Q: The target is Proteasome assembly chaperone 3 from Synchytrium: MTMNNTVSSTNIQVKERTESYLDRSIYLQVIVLDKQMICYCGDDGRLGSLSTAVKTRYSNTAAATTLLSGGVDDTSESLAKRLASKYDWQFFVSMNLPTNDTNLTVFAERKLGAFVKEIAQSSS

The starting nanobody, numbered sequentially along its chain, is: DVQLQASGGGSVQAGGSLRLSCVASQNIVSRDVLGWYRQVPGSQRERVALIFRVFILYAGSVEGRFTISRDNAKNSIYLQMNNLKPEDSAVYYCRAVRLGDYWGQGTQVTVSS

Modelled complex:
Amino acid sequence: MTMNNTVSSTNIQVKERTESYLDRSIYLQVIVLDKQMICYCGDDGRLGSLSTAVKTRYSNTAAATTLLSGGVDDTSESLAKRLASKYDWQFFVSMNLPTNDTNLTVFAERKLGAFVKEIAQSSS
Amino acid sequence: DVQLQASGGGSVQAGGSLRLSCVASQNIVSRDVLGWYRQVPGSQRERVALIFRVFILYAGSVEGRFTISRDNAKNSIYLQMNNLKPEDSAVYYCRAVRLGDYWGQGTQVTVSS
């Protein structure tokens, strides 16, 4: 994957998409900054987990840190780590979904990952 | 089509405080990405703070001294600037991004030692 490494501090893109899961709408939003992406998935208004990850110079795998815990199942950290490892950018990920529906969580992770992939590919 | 009006700048001695305000002509919603930027003559604009939902980013040089906030009922964005330093002197701009990319016209902050 090739993201542009020479981006000014005023560069920002806001990408958004709605996905349907059964009878529920899931809102996705990705904010593209200089070598950073802020990824949100949820319904609005509720604080979910928030994690950040970045690839270090000494490893092909990203280091991740949870900034806010949303519960027992912390998918935000896992997803942030995978995205940072794949794209070599810093990712902030907030999954603001009910934690009692594993299928919803898996669906949302897949849709957000696909959305990030589209955004990364369109910049090349 | 969104107008942003920044205000609250002025002159202050180092160690002082200022509060910047930015009023939007249209409704601000939680999905909007809002920020404050600053520019010193001869340099590019730099991000000072960004707010998106509950997510907030600060430039390292201002973290712990500046606080960004929003009041959607008043269509307003704020920047509370404490413990100001001469290096903070700049024109400050608010920005709103989502469906379009809109900038305020700026407000001057001058910090004297």

A: Every structure and outcome here reflects a model's prediction, not a laboratory measurement.

Q: What happens with isoleucine in place of the binder's Phe55 and tryptophan in place of Arg98?

A: The pair is strongly disfavored by the calculation, which yields no reliable pose. Phe55, in CDR2, originally packs against target Ile38, Leu50 and Phe92, while Arg98, in CDR3, forms a salt bridge with target Glu16. Tryptophan is bulky and uncharged, but neither substitution can be singled out.

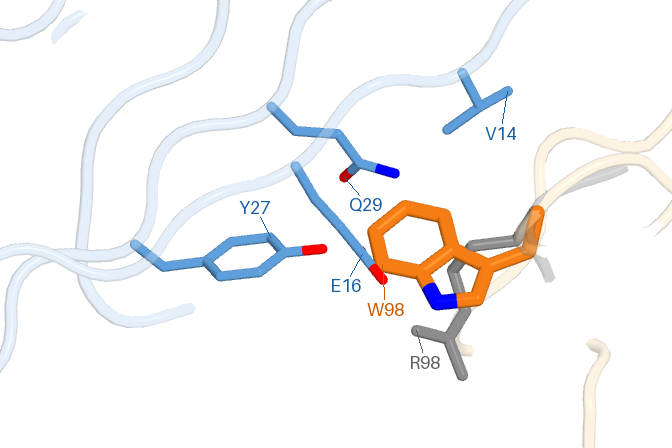
Tryptophan in place of Arg98, overlaid on the parent pose near target Val14 and Glu16, with old side chains gray, new ones orange and target residues blue. Dashes in these pictures mark polar contacts in a single prediction; some don't hold up in repeat predictions, and the text doesn't count them.

Q: What about leucine in place of Phe52 and tyrosine in place of Arg98?

A: This variant is predicted to bind much more weakly. Phe52, in CDR2, lies against target Gln29, Ile31, Ile38 and Tyr40, whereas the smaller leucine reaches only the isoleucines. Tyr98 touches target Val14 and trades the Glu16 salt bridge for a hydrogen bond. Binder Arg31 also loses its backbone hydrogen bond to target Gln29.

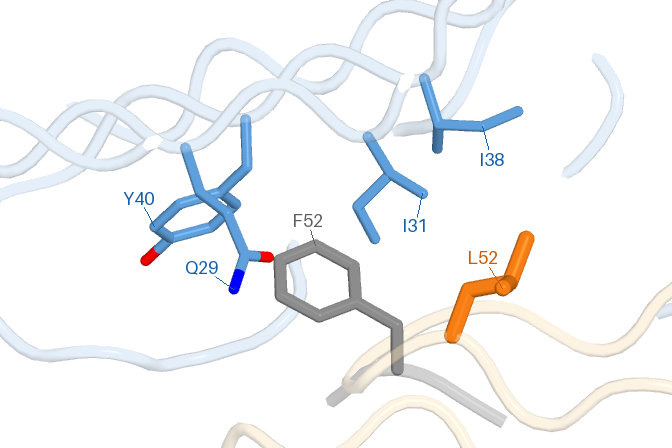
Leucine in place of Phe52, beside target Gln29, Ile31, Ile38 and Tyr40.

Q: And glutamine in place of Arg31, tyrosine in place of Leu50, phenylalanine in place of Leu57 and tyrosine in place of Arg98?

A: The set is computed to be highly unfavorable, and its placement is uncertain. It removes the salt bridges from Arg31, in CDR1, to target Asp44 and from Arg98 to target Glu16. It also enlarges the CDR2 leucines that meet target Leu33 and Phe92. Lost charge or crowding could be responsible.

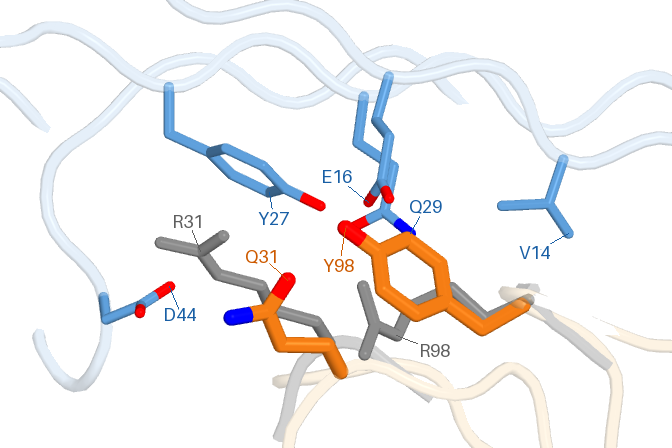
Tyrosine in place of Arg98 and glutamine in place of Arg31, overlaid on the parent pose near target Glu16, Tyr27 and Asp44.

Q: How does tyrosine in place of both Ser30 and Arg53 fare?

A: The calculation heavily disfavors it and settles on no dependable pose. Ser30, in CDR1, has no lasting contact to lose. Arg53, in CDR2, rests on target Tyr27 and Tyr40 and pairs with Asp44, a charge interaction that tyrosine cannot supply.

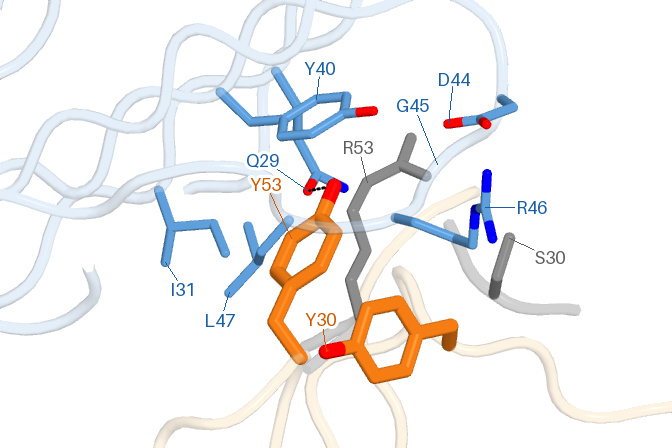
Tyrosine in place of Arg53 and Ser30, near target Tyr40, Asp44 and Leu47.

Q: What comes of isoleucine in place of Phe55 with proline in place of Leu99?

A: The computed outcome is essentially unchanged, so the parent sequence stays. Ile55 keeps target Ile38 and Leu50 but loses Phe92. Pro99, in CDR3, only grazes target Glu16, as leucine does, and Arg98 loses its salt bridge. That bridge seems dispensable here. Isoleucine is tolerated in this pairing, which casts suspicion on the tryptophan in the first step.

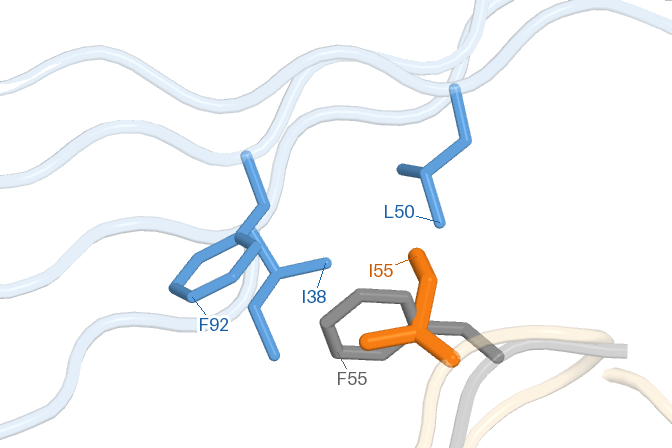
Isoleucine in place of Phe55, beside target Ile38, Leu50 and Phe92.

Q: What about histidine in place of Ser30 and tyrosine in place of Phe52?

A: This pair is favored by the calculation and enters the parent sequence. Unlike serine, His30 reaches target Asp44, packing against it and hydrogen bonding to its side chain and backbone. Tyr52 loses target Tyr40 but still covers Gln29, Ile31 and Ile38, and adds a hydrogen bond to Gln29. A ring with a hydroxyl plausibly suits a greasy patch with a polar edge, though either substitution could supply the gain.

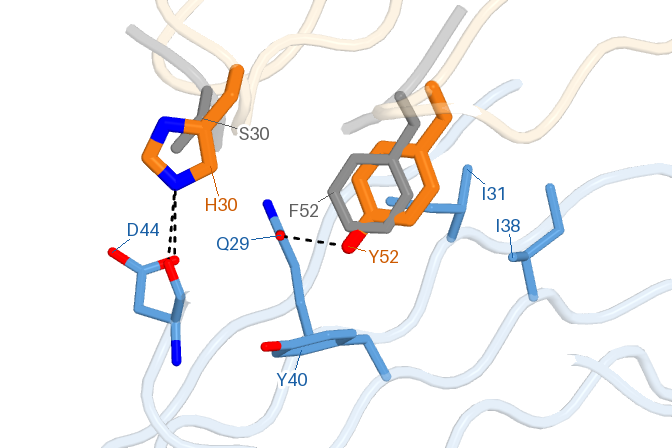
Tyrosine in place of Phe52 and histidine in place of Ser30, near target Gln29, Ile31, Ile38 and Asp44.

Q: The next step has lysine in place of Arg53 and tyrosine in place of Leu57. What follows?

A: Binding is predicted to be far weaker. Arg53 now hydrogen bonds to target Gln29 and the Gly45 backbone, pairs with Asp44 and packs on Tyr40 and Leu47. Lysine retains only Tyr40, suggesting that charge alone cannot stand in for arginine's broad, branched tip. Tyr57 loses leucine's faint contacts with target Leu33 and Gln36.

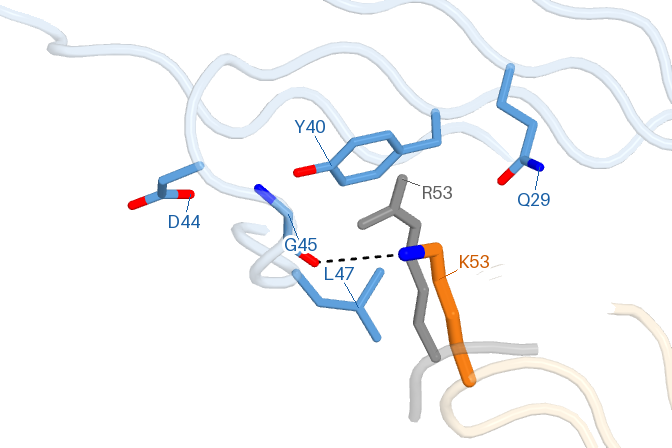
Lysine in place of Arg53, near target Gln29, Tyr40, Asp44 and Gly45.

Q: And phenylalanine in place of Tyr52 with isoleucine in place of Arg53?

A: These are computed to be very unfavorable, with no trustworthy pose. Neither new side chain can form hydrogen bonds, so target Gln29 presumably loses both as partners, and the salt bridge to target Asp44 cannot survive.

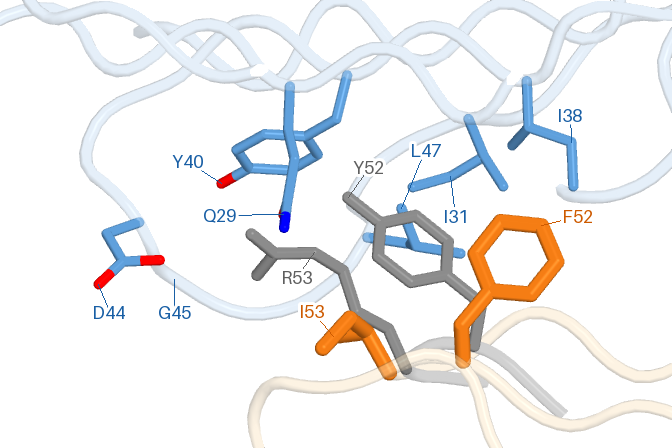
Isoleucine in place of Arg53 and phenylalanine in place of Tyr52, overlaid on the parent pose near target Gln29, Tyr40 and Asp44.

Q: What of methionine in place of Val33 and tyrosine in place of Arg53?

A: They are sharply disfavored, and the model cannot place the binder reliably. Val33, in CDR1, sits against target Ile12, Val14 and Ile31, where a longer side chain might not fit. Tyrosine also gives up arginine's salt bridge, so the cause remains open.

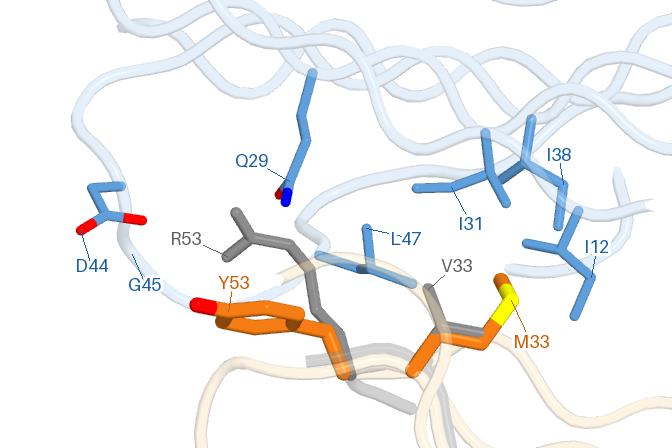
Tyrosine in place of Arg53 and methionine in place of Val33, overlaid on the parent pose near target Ile12, Ile31 and Asp44.

Q: What happens with tyrosine in place of Arg53, proline in place of Ile56, isoleucine in place of Val97 and asparagine in place of Gly100?

A: This variant is predicted to bind more tightly and becomes the parent sequence. Tyr53 exchanges arginine's polar bonds for packing against target Tyr40, Arg46 and Leu47. Pro56, in CDR2, newly brushes target Met1. In CDR3, Ile97 keeps valine's contacts with target Ile12 and Val14, and position 100 still has no steady partner.

The binder's framework Arg47 gains contacts with target Met3, Asn4 and Asn5, while His30 loses its hydrogen bonds to target Asp44. Engaging the target's N-terminal stretch may outweigh those losses. Tyr53 also appears in two disfavored variants, so its effect seems to depend on the accompanying substitutions.

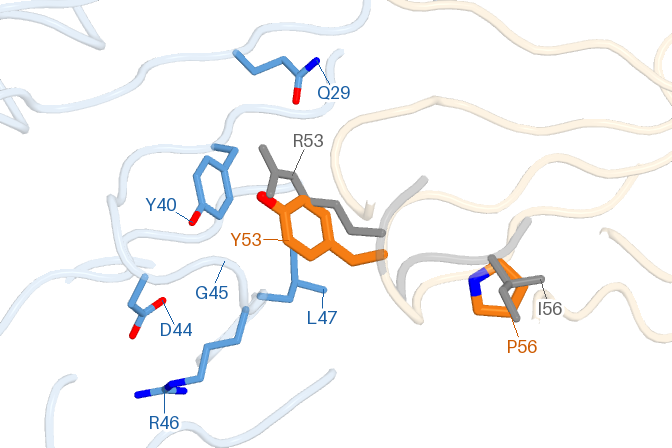
Tyrosine in place of Arg53 and proline in place of Ile56, with target Tyr40, Arg46 and Leu47.

Q: What about tyrosine in place of Arg31 and arginine in place of Tyr53?

A: The calculation strongly disfavors them, and the pose shifts. Arg53 regains hydrogen bonds to target Gln29 and Gly45, but Tyr31 loses arginine's hold on target Tyr27 and Gln29. Binder Asp32 ends up near target Glu16, where like charges may repel, and binder Arg47 lets go of target Met3, Asn4 and Asn5.

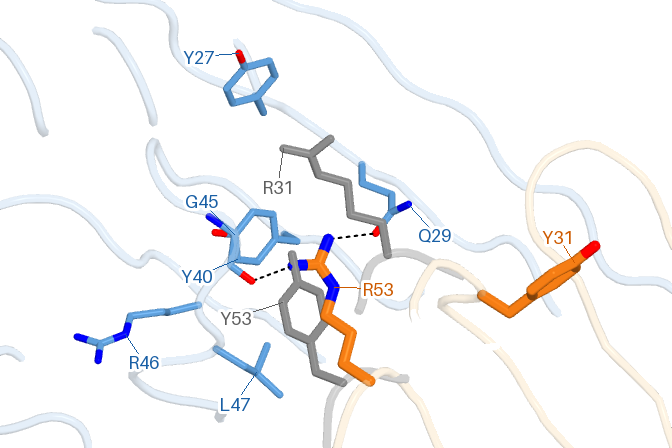
Arginine in place of Tyr53 and tyrosine in place of Arg31, near target Tyr27, Gln29 and Tyr40.

Q: And phenylalanine in place of Leu50, histidine in place of Tyr52, methionine in place of Phe55 and leucine in place of Arg95?

A: Much weaker binding is predicted. His52 keeps the hydrogen bond to target Gln29 but loses Ile38, Tyr40 and Leu47, suggesting that ring coverage matters too. Phe50 trades target Met3 for Ile12 and Ile38, and Met55 trades target Met1 and Leu67 for Ile38. Leu95, in CDR3, cannot make arginine's hydrogen bond to the backbone of target Thr10.

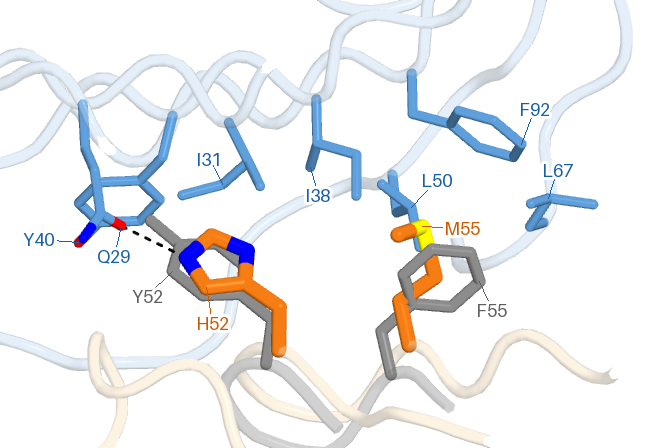
Histidine in place of Tyr52 and methionine in place of Phe55, near target Gln29, Ile38, Tyr40 and Phe92.

Q: How do asparagine in place of Phe55 and histidine in place of Tyr58 fare?

A: They are computed to be highly unfavorable, leaving the pose unresolved. Phe55 sits among target Met1, Leu50, Leu67 and Phe92, probably poor surroundings for a small polar amide. Tyr58, in CDR2, bonds backbone to backbone with target Met1 and Met3, which histidine could in principle still do.

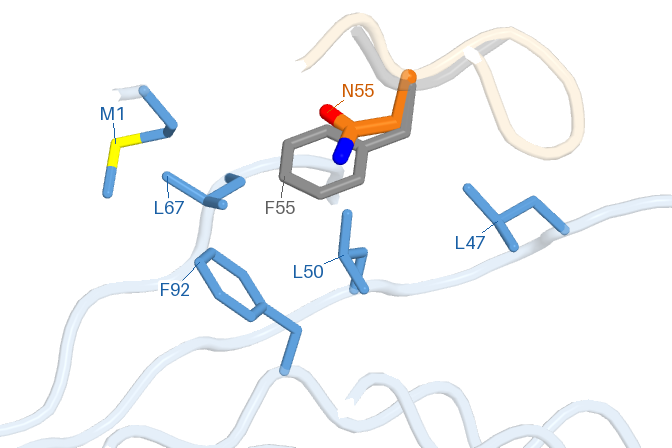
Asparagine in place of Phe55, overlaid on the parent pose near target Met1, Leu50, Leu67 and Phe92.

Q: What comes of phenylalanine in place of Tyr52 with asparagine in place of Leu99?

A: The pair is disfavored by a wide margin. Phe52 keeps most of the packing but loses target Leu47 and the Gln29 hydrogen bond, and binder Phe55 slips off target Leu67 and Phe92. Asn99 gives up only a glancing contact with target Glu16, so the missing hydroxyl is the likelier cause, though it is not isolated.

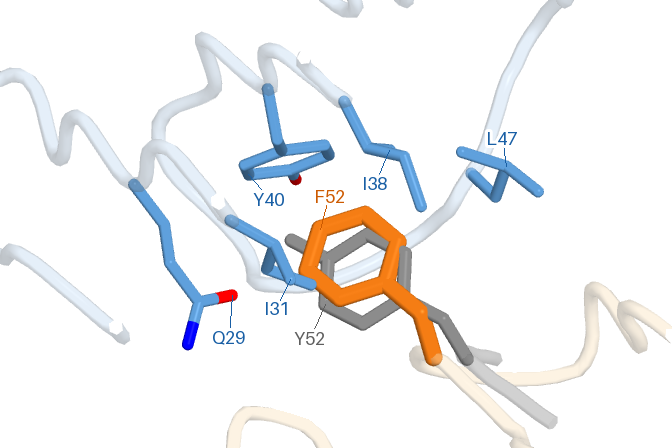
Phenylalanine in place of Tyr52, beside target Gln29, Ile31, Ile38 and Tyr40.

Q: What about serine in place of Tyr53 and isoleucine in place of Leu57?

A: This variant is predicted to bind more weakly. Little Ser53 keeps target Leu47 but loses Tyr40 and Arg46. Ile57 meets target Ile38 instead of Met1, Met3 and Phe92, and binder Arg47 again releases target Met3, Asn4 and Asn5. New CDR1 contacts with target Asp44, Gly45 and Arg46 apparently do not compensate.

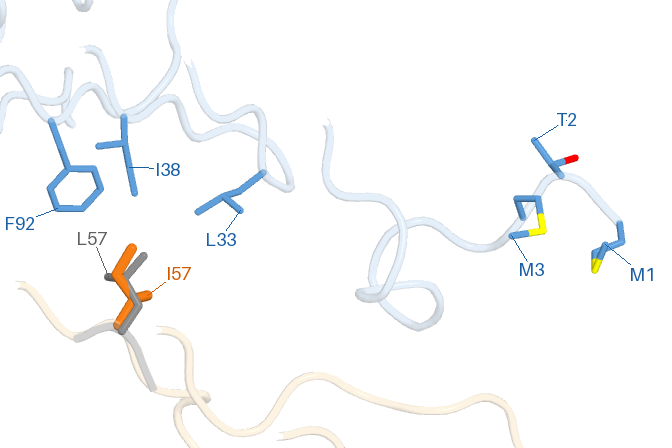
Isoleucine in place of Leu57, near target Met1, Met3, Ile38 and Phe92.

Q: And valine in place of Leu50, leucine in place of both Tyr52 and Phe55, and proline in place of Ile97?

A: The calculation heavily disfavors the set and finds no convincing pose. Three CDR2 side chains shrink, probably leaving gaps around target Leu33, Ile38 and Phe92. Proline may also distort CDR3 where isoleucine meets target Ile12 and Val14.

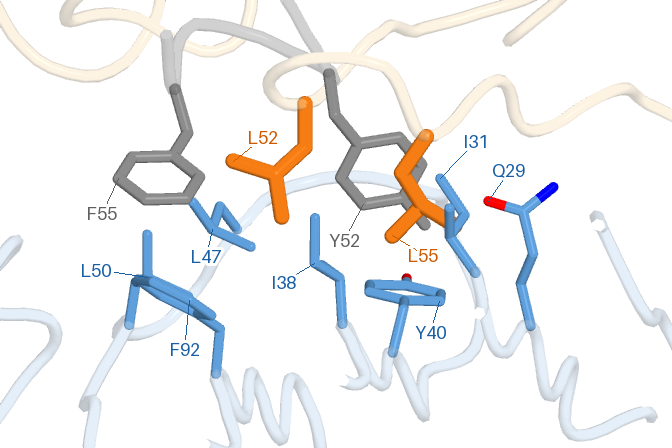
Leucine in place of Tyr52 and Phe55, overlaid on the parent pose near target Gln29, Ile38 and Phe92.

Q: Which design comes out best overall?

A: The one from the tenth step, carrying His30, Tyr52, Tyr53, Pro56, Ile97 and Asn100. It has a confidently modelled interface and is predicted to bind much more tightly than the start. Its sequence is: DVQLQASGGGSVQAGGSLRLSCVASQNIVHRDVLGWYRQVPGSQRERVALIYYVFPLYAGSVEGRFTISRDNAKNSIYLQMNNLKPEDSAVYYCRAIRLNDYWGQGTQVTVSS

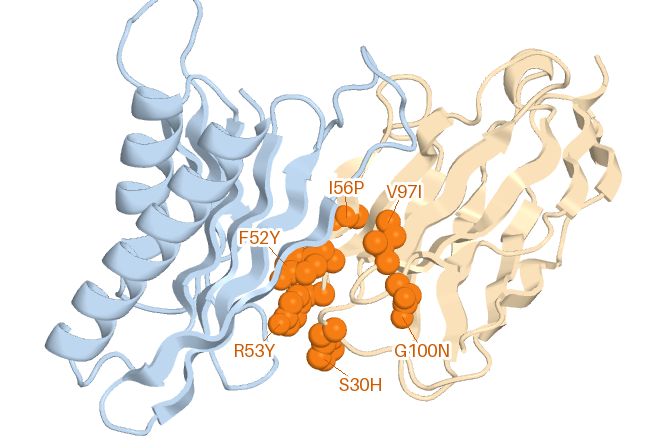
The final complex, with the target pale blue, the binder pale orange and side chains that differ from the start as orange spheres.

Q: What does this target want from a binder?

A: The predictions favor a largely hydrophobic CDR2 with well-placed hydrogen bonds. Binder Tyr52 covers target Ile31 and Ile38 while bonding to Gln29. Position 53 suits a large side chain against target Tyr40 and Leu47, either arginine or tyrosine depending on context. Nonpolar residues at binder positions 50, 55 and 57 meet target Leu33, Phe92 and the N-terminal methionines, while branched ones at 33 and 97 cover target Val14.

Around this core, the favored design uses binder Arg47, Tyr58 and Glu63 to hold the target's N-terminal stretch, Arg95 to bond with target Thr10, and Arg31 to meet target Tyr27 and Gln29. Individual salt bridges appear less essential. Since substitutions always come in groups, the cautions are inferences: avoid shrinking position 52 or removing its hydroxyl, a small polar residue at 53 or 55, aromatics at 98, and changes that release the target's N-terminus.